The target is phosphoserine phosphatase from Betaproteobacteria.

Target sequence: MNLVIQSPAPLDTVHHKPLLGLARGSRLTPIDAHALRIEHAEPAQRADLEVYCGTHQLDYAFVEAGRTLADFGLVAMDMDSTLITIECIDEIADFCGLKAEVAAITEASMRGEIKDFNESLTRRVALLKGLDASALERVYEERLQLSPGAEKMLAGAKAAGLKTLLVSGGFTFFTERLKARLGLDYTRANTLEIVDGKLTGRVIGEIVNADVKARTLAETCAQIGIEPGRAIAMGDGSNDLKMMGVAGLSVAFRAKPVVREAASVAFNFVGLDGLLRLF

Starting minibinder sequence: GVEEHLRRQNLDRSFIRQALRFLLKNHPEEYDEFDDLMNYYFAGDREKVIDTLDELFRKHPDFADHLRRL

In silico complex, binder last:
């Protein structure tokens, strides 16, 4: 196994000997100022490496030797808190003074009082009834920002021949604009119903939950002509876990603990472009 | 049985990670239990961790076999 270590700041060479020793590796090679690779690293050392890396704000990844980015055919990513820095529904709610009420529904869901994602989303969207649809454009223009390294990651994936899929429990208003802006190949999201320029408080069609995300990844792989094992899945939340289980490589991006533990790789400190350094 | 085996295990982070990754690959429908398992683990609630794993083993004989190999 190769061990890739990354840092958001220039990686201090003081870490080279400790990391090589902890990994029980045979050779350390700098990738660039922010990353290094250790060959023949022992995955059994993961627990010790986790402690060291967490203490020093370093991300680590065990990757099979000889793999390249071009071995994959698809990168699938969540939108909210992954490709972009915000949760769009929270920002929309803030514009209409309902952020506390939306947060209360989210909290009830987290306490298990609302176990169905579809019910949680339906209740949150219902609160937006009557909101002028111009608020969506304001969220996009004033609040939405790409996560660090997003554009570089997408450019690198395209150069390696990968298709891109943005699959989100968020809304088509944002995913359609991001598709055009970033040149994404495929998108799937929830459609907010708008009548006479106002939100009706309803979602049109099938709600994009964890099952739908996983199915969409598999269907996109079939459309491209690749096995799901040639897909990369990136996300931060529990609703991404099923999709990650289908993919051949999963990346937990600034994710919940359960997602961080279940994914192939976790980026806690680096941007999305950390994907390009794994290979 | 498996509950007794679990009580003899050092339910450390490596063990929990291997269990989660097995369940995610083979029984993704149980993903709601993954949050609970991790919450109990980080809280240091060993009994709840055992109870959760034992419940999942009862549902999934292949998971029980996997745990016994750990």
């Amino acid at each position: 196994m190769n061990l890739v270590i990354q840092s958001p700041a220039p990686l201090d060479t003081v870490h080279h000997k400790p990391l090589l020793g902890l990994a029980r590796g045979s050779r350390l090679t700098p990738i660039d100022a922010h990353a290094l690779r250790i060959e023949h690293a022992e995955p059994a050392q993961r627990a010790d490496l986790e402690v060291y890396c967490g203490t020093h704000q370093l991300d680590y990844a065990f990757v099979e030797a000889g793999r390249t980015l071009a071995d994959f055919g698809l990168v699938a990513m969540d939108m909210d808190s992954t490709l972009i820095t915000i949760e769009c529904i929270d920002e929309i709610a803030d514009f209409c003074g309902l952020k506390a009420e939306v947060a209360a529904i989210t909290e009830a869901s987290m306490r298990g009082e609302i176990k169905d994602f579809n019910e949680s989303l339906t209740r949150r969207v219902a609160l937006l009834k009557g909101l002028d649809a111009s608020a969506l454009e304001r969220v996009y223009e004033e609040r939405l920002q790409l996560s660090p390294g997003a554009e570089k990651m997408l450019a690198g994936a395209k150069a390696a021949g990968l298709k891109t899929l943005l699959v989100s429990g968020g809304f088509t208003f944002f995913t359609e604009r991001l598709k055009a802006r970033l040149g994404l190949d495929y998108t799937r999201a929830n459609t907010l119903e708008i009548v006479d320029g106002k939100l009706t408080g309803r979602v049109i069609g099938e709600i994009v939950n964890a099952d739908v995300k996983a199915r969409t990844l598999a269907e996109t792989c079939a459309q491209i002509g690749i096995e799901p094992g040639r897909a990369i899945a990136m996300g931060d939340g529990s609703n991404d876990l099923k999709m990650m289980g289908v993919a051949g490589l999963s990346v937990a991006f600034r994710a919940k603990p359960v997602v961080r533990e279940a994914a192939s790789v976790a980026f806690n400190f680096v941007g999305l472009d950390g994907l390009l350094r794994l290979f | 049985g498996v509950e007794e085996h679990l009580r003899r295990q050092n339910l450390d982070r490596s063990f929990i990670r291997q269990a989660l990754r097995f369940l995610l690959k083979n029984h993704p429908e149980e993903y709601d239990e993954f949050d609970d398992l991790m919450n109990y683990y980080f809280a240091g609630d060993r009994e709840k961790v055992i109870d959760t794993l034992d419940e999942l083993f009862r549902k999934h004989p292949d998971f029980a076999d996997h745990l016994r190999r750990l």

Every verdict on binding, like every structure, comes from prediction rather than measurement.

## Candidate 1

Problem: On helix 2 of the binder, R17 lies against the target's like-charged R46 and hydrogen-bonds to its backbone at E261 and A263. Binder K25 grazes target G245. What does R17→K/K25→M do?

Solution: The predicted effect is negative, so the starting design remains the incumbent. No reliable bound arrangement emerges. Lysine may be unable to reproduce arginine's several hydrogen bonds, but the effects of the two substitutions cannot be separated.

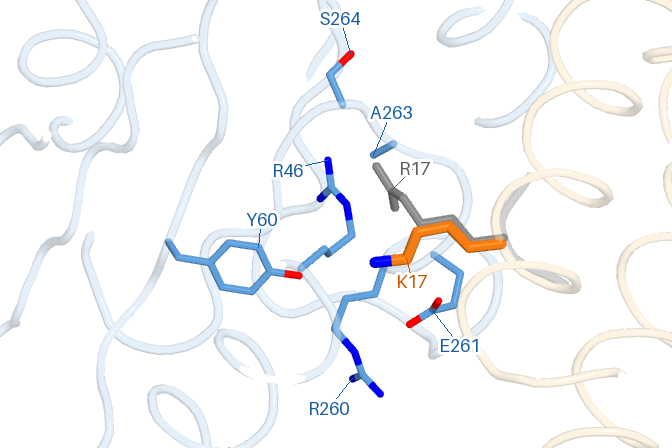
R17→K is overlaid on the incumbent's pose, with the old side chain gray, the new one orange, and target residues including R46, E261 and A263 blue. In every panel, a dashed line is a polar contact in that particular model; the text goes by what most predictions agree on, which may be fewer bonds.

## Candidate 2

Problem: D35, on the binder's helix 3, forms a hydrogen bond with target S238 and a salt bridge with target K256. How does D35→V fare?

Solution: This candidate is expected to be a stronger binder and becomes the incumbent. V35 rests against target G112. Binder Y31 gains a hydrogen bond to target S238, while binder R13 stops packing against target E50. A compact nonpolar side chain probably suits this spot because it is easier to bury than a charge.

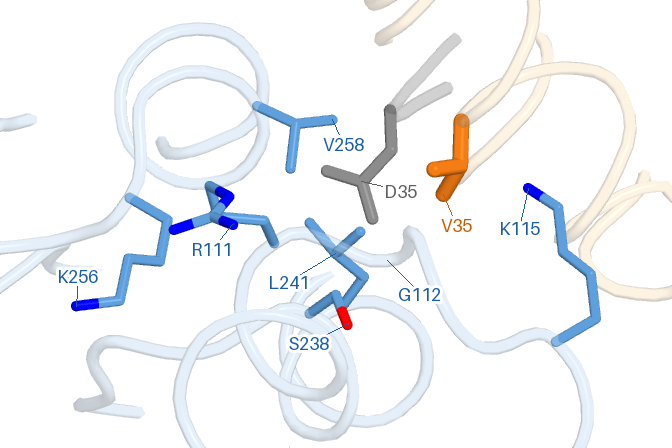
D35→V is shown with target G112, S238, K256 and V258.

## Candidate 3

Problem: Binder Y31, on helix 3, touches the target's A210, S238, L241 and K242, and hydrogen-bonds to both the backbone and side chain of S238. What follows from Y31→A?

Solution: The substitution is predicted to be harmful and is set aside. A31 reaches only target K242. With the rest of the binder unchanged, nothing seems to make up for the lost ring packing and hydrogen bonds.

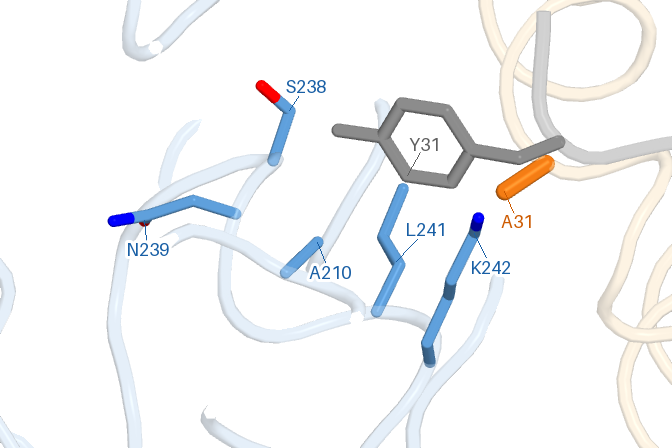
Y31→A appears beside target A210, S238, L241 and K242.

## Candidate 4

Problem: P28 sits in the loop between binder helices 2 and 3, in faint contact with target K242. What happens with P28→Y?

Solution: The predicted effect is strongly negative, and the incumbent stands. The candidate cannot be placed on the target with confidence. So slight a contact hardly explains the loss; proline's rigid backbone may shape the turn, or tyrosine may be too bulky here.

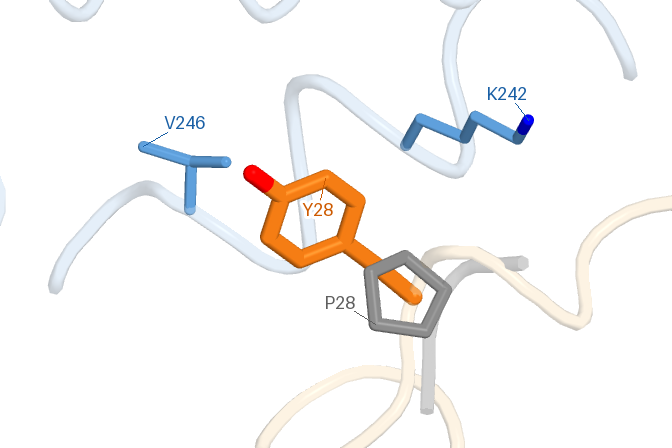
P28→Y is drawn with target K242 and V246.

## Candidate 5

Problem: Binder F57, on helix 4, has no consistent contact with the target, while the binder's loop residue P28 brushes target K242. How does P28→Y/F57→G compare with the incumbent?

Solution: It is expected to be a much weaker binder and is dropped. Its position on the target is uncertain. Glycine could loosen helix 4, but P28→Y alone already gives a large loss, so the contribution of F57→G is unknown.

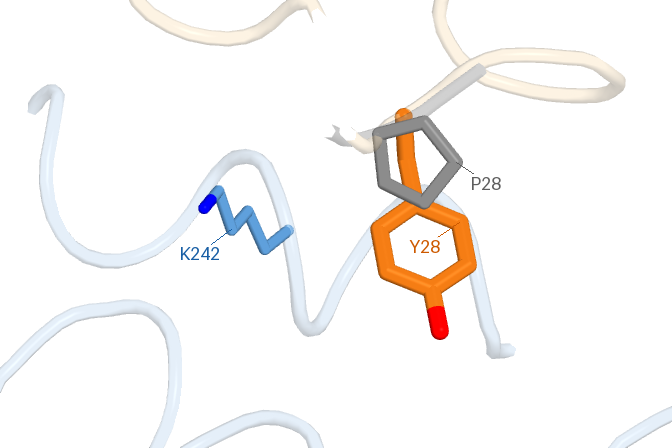
The P28→Y substitution of this pair is shown near target K242.

## Candidate 6

Problem: From helix 3, binder D36 makes a salt bridge with K115 in a target loop. What is the effect of D36→T?

Solution: This change is predicted to be very harmful, so D36 stays. No dependable model of the complex results. Neutral threonine cannot replace the charge pair, and its branched side chain may also suit the helix poorly.

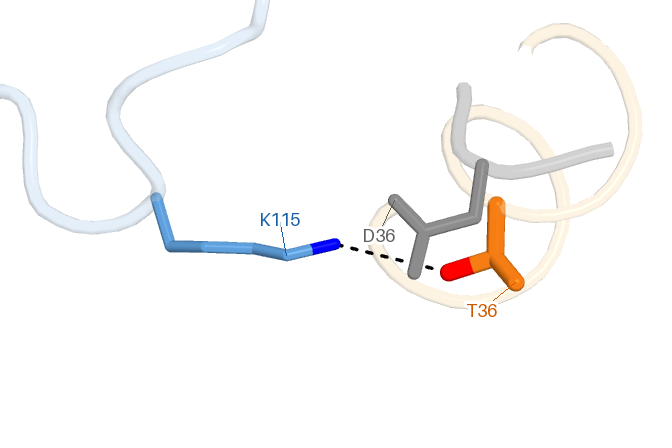
D36→T is pictured with target K115.

## Candidate 7

Problem: The ring of binder Y31 lies across target A210, S238, L241 and K242, with hydrogen bonds to S238. What does Y31→K bring?

Solution: A much weaker binder is expected, and the incumbent is unchanged. The candidate finds no convincing placement. A plausible reason is that lysine both removes the ring and brings a positive charge close to target K242.

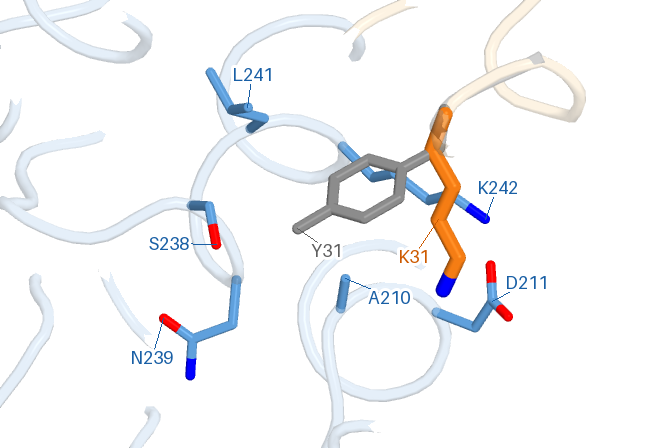
Y31→K is overlaid on the incumbent's pose among target A210, S238, L241 and K242.

## Candidate 8

Problem: Binder L24, on helix 2, rests on target L241 and G245, and binder Y31 covers the neighbouring patch around target S238 and K242. How does L24→F/Y31→D perform?

Solution: The predicted effect is strongly negative, and neither substitution is kept. The complex is too uncertain for contacts to be read. Aspartate may be costly to bury beside target L241, and phenylalanine may crowd the interface, but this pair isolates neither effect.

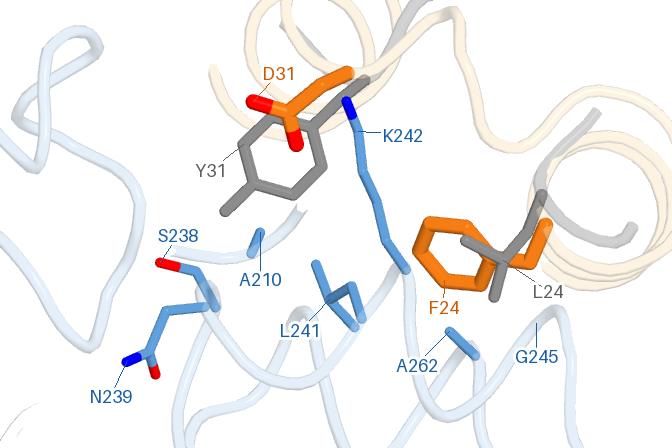
L24→F/Y31→D is shown with target S238, L241, K242 and G245.

## Candidate 9

Problem: On binder helix 3, F42 leans on target P257, while Y31 contacts target A210, S238, L241 and K242. What comes of Y31→A/F42→E?

Solution: The pair is predicted to be helpful, and both substitutions join V35 in the new incumbent. A31 touches target K242, and E42 only skims target P257. Binder L24 and V35 gain contacts with target A262 and V258 respectively, and binder R21 approaches target R46. Binder L20, R21 and D32 each lose an interaction.

Because Y31→A alone is predicted to be harmful against the same incumbent, F42→E makes the difference, at least alongside A31. Glutamate's own contact does not explain why; the helices may settle differently on the target.

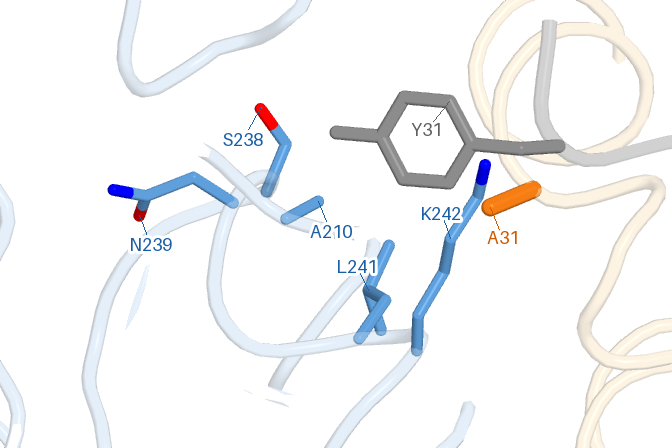
The Y31→A substitution of this pair appears with target A210, S238, L241 and K242.

## Candidate 10

Problem: In the new incumbent, binder D36 still pairs with the charge of target K115. What does D36→W do?

Solution: The candidate is expected to be a far weaker binder and is discarded. W36 lies against target E113 and K115 without a salt bridge. Binder R17 also loses its bridges to target E50 and E261, and binder L20 leaves target A262. Since threonine and tryptophan both fare badly, the negative charge is probably what matters here.

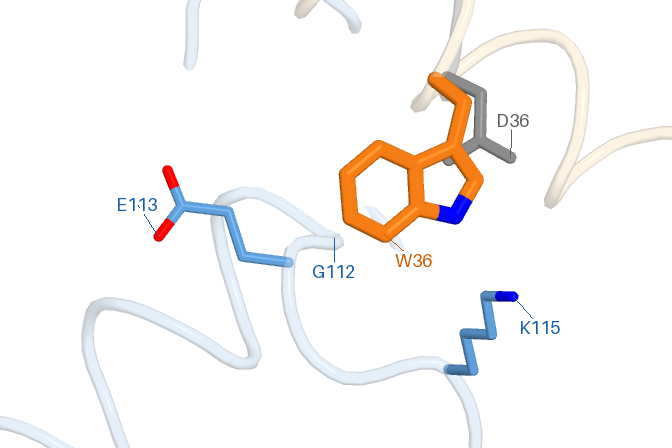
D36→W is drawn beside target G112, E113 and K115.

## Candidate 11

Problem: Binder V35 sits against target G112 and V258. How does V35→F change the prediction?

Solution: Its predicted effect is negative, so valine remains. F35 touches target G112 and E113 but not V258. Some contacts appear elsewhere, including a salt bridge from binder D32 to target K242, while binder L20 and F34 lose their packing against target A262 and L241 respectively. The larger ring may shift the way the binder sits.

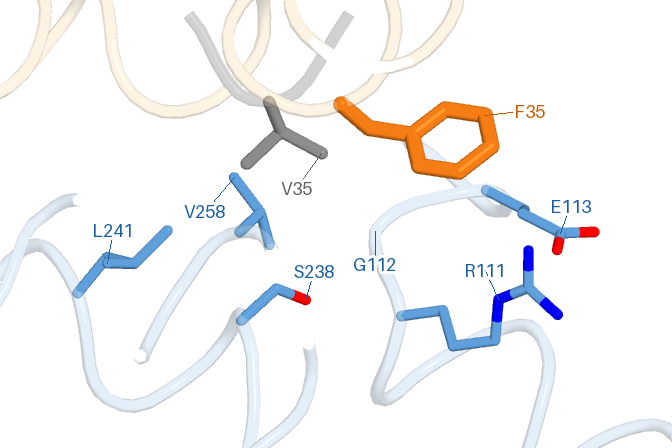
V35→F is shown among target G112, E113, L241 and V258.

## Candidate 12

Problem: F34, on binder helix 3, presses against target L241. What is the result of F34→M?

Solution: The predicted effect is strongly positive, and M34 is carried forward. Methionine makes only light contact with target L241, V258 and A262, but binder L24 now reaches target M244 and binder A31 reaches target L241. A slimmer, more flexible side chain may let its neighbours settle closer to the target.

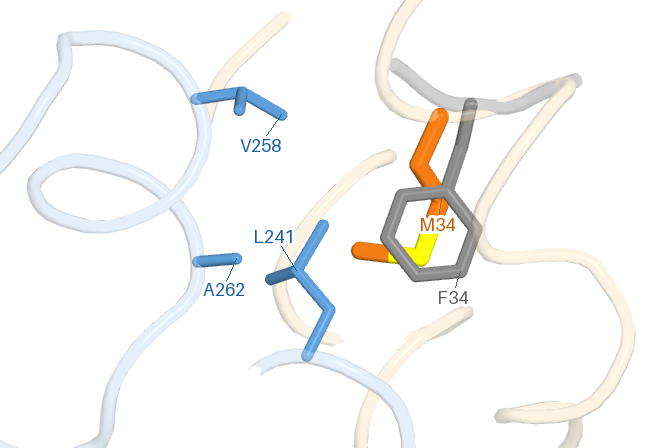
F34→M is pictured with target L241, V258 and A262.

## Candidate 13

Problem: Binder R13, on helix 2, forms a salt bridge with target E261 and lies near the target's like-charged R260. The binder's loop residue E29 just reaches target K242. What does R13→H/E29→D do?

Solution: The pair is predicted to be harmless but brings no clear gain, so the incumbent stays. H13 touches and hydrogen-bonds to target E261, D29 still grazes target K242, and binder L24 loses contact with target M244. The hydrogen bond and reduced charge repulsion may offset the missing salt bridge.

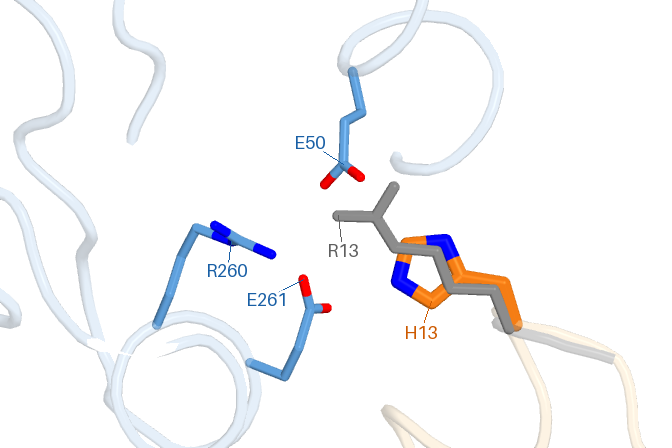
R13→H appears with target E50, R260 and E261.

## Candidate 14

Problem: On helix 2, binder R21 lies near target R46, rests on target A262 and hydrogen-bonds to the target backbone at A263 and S264. How does R21→K fare?

Solution: The predicted effect is neutral, and R21 is retained. K21 stays near target R46 and against A262, with its hydrogen bonds now going to the target backbone at E261 and A263. Either long, basic side chain seems able to serve this stretch of backbone.

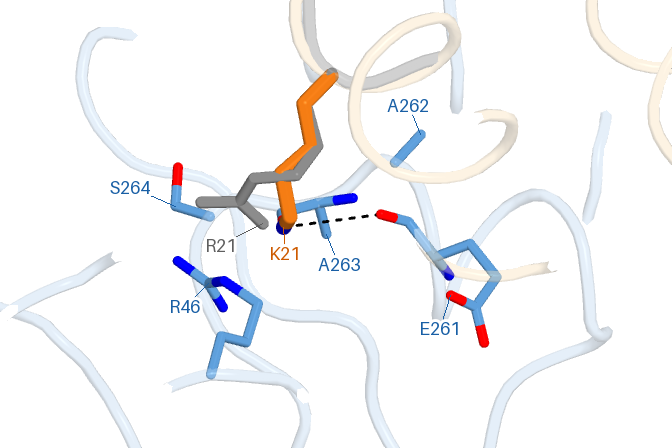
R21→K is drawn with target R46 and E261 through S264.

## Candidate 15

Problem: Binder L24 nestles among target L241, M244, G245 and A262, and binder E29 brushes target K242. What follows from L24→F/E29→S?

Solution: A weaker binder is expected, and the pair is not adopted. F24 keeps leucine's partners and adds target S250 and A263, but S29 has no lasting target contact and binder L20 loses target A262. The ring may displace its neighbours, although E29→S could also contribute. Touching more of the target does not guarantee a better fit.

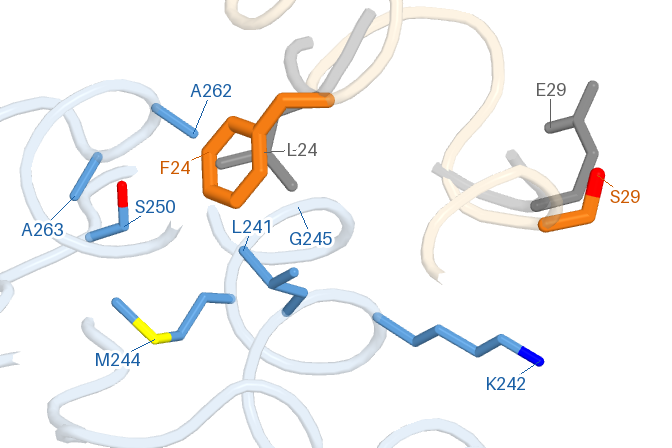
L24→F/E29→S is shown with target L241, K242, M244, S250 and A262.

## Candidate 16

Problem: With M34 now beside it, binder V35 still contacts target G112 and V258. What is the effect of V35→W?

Solution: Tryptophan is predicted to be harmful here, leaving the incumbent in place. W35 keeps target V258 and gains S238, but gives up G112. Each aromatic replacement holds only one of valine's partners, which suggests that a compact side chain fits between them best.

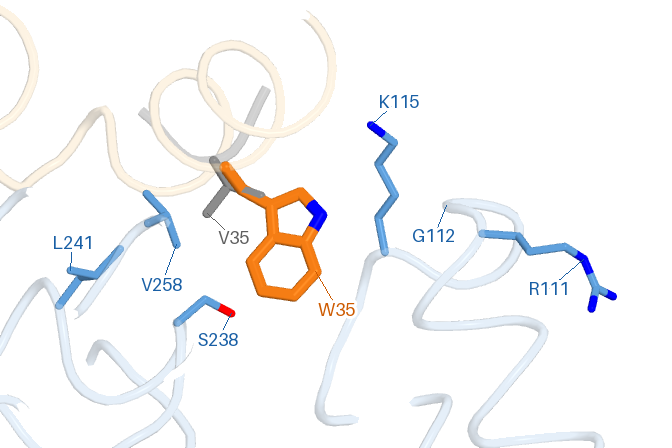
V35→W appears among target G112, S238 and V258.

## Candidate 17

Problem: Binder L24 contacts target L241, M244, G245 and A262, while binder V35 spans target G112 and V258. How does L24→M/V35→N compare?

Solution: The predicted effect is negative, and neither change is kept. M24 touches target M244, A262 and A263 but leaves L241 and G245. N35 retains only target G112, and binder A31 loses target L241. Thinner nonpolar packing is a likely cause, though it cannot be assigned to one substitution.

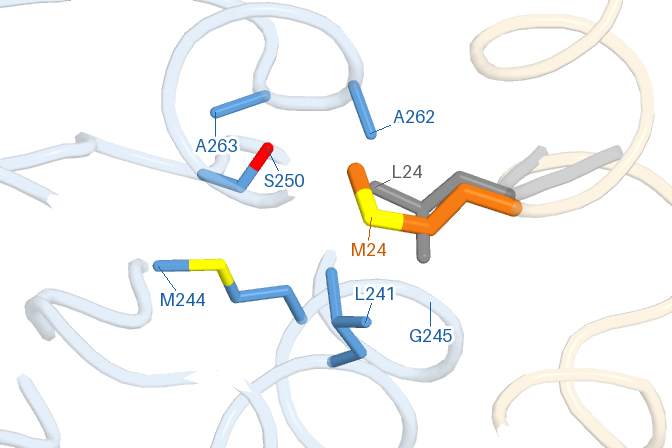
L24→M is pictured with target L241, M244, G245, A262 and A263.

## What the predictions favor

The best design overall is candidate 12, which carries Y31→A/F34→M/D35→V/F42→E. It has a confidently modelled interface and is expected to be a much stronger binder than the starting design.

Final sequence: GVEEHLRRQNLDRSFIRQALRFLLKNHPEEADEMVDLMNYYEAGDREKVIDTLDELFRKHPDFADHLRRL

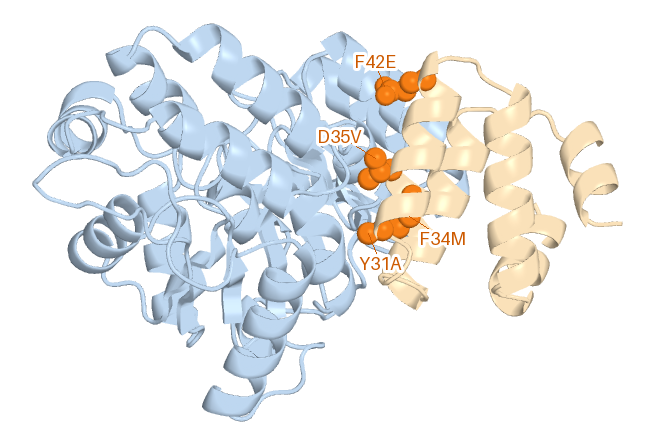
The final complex is shown with the target pale blue, the binder pale orange and the side chains that differ from the start as orange spheres.

The predictions favor a nonpolar centre built from modestly sized side chains. On binder helix 2, L20 covers target V258 and A262, and L24 covers target L241, M244, G245 and A262. On helix 3, V35 fits between target G112 and V258, M38 lies against target P257, V258 and E261, and flexible M34 is much preferred to phenylalanine. Binder A31 is favored together with E42, but not alone.

Around this centre, the predictions favor charged and hydrogen-bonding side chains, most clearly an acid at binder position 36 facing target K115. Binder R17 bridges to target E50 and E261. Binder position 13 pairs with target E261 and appears to accept histidine as well as arginine, while position 21 reaches the target backbone with either arginine or lysine.

The changes to avoid in the binder, by these predictions, are loss of the acid at 36, an aromatic ring or aspartate at 35, tyrosine in place of P28, and lysine at 31. Lysine at 17, phenylalanine or methionine at 24, aspartate at 31 and asparagine at 35 are also suspect, though each appears only alongside another substitution.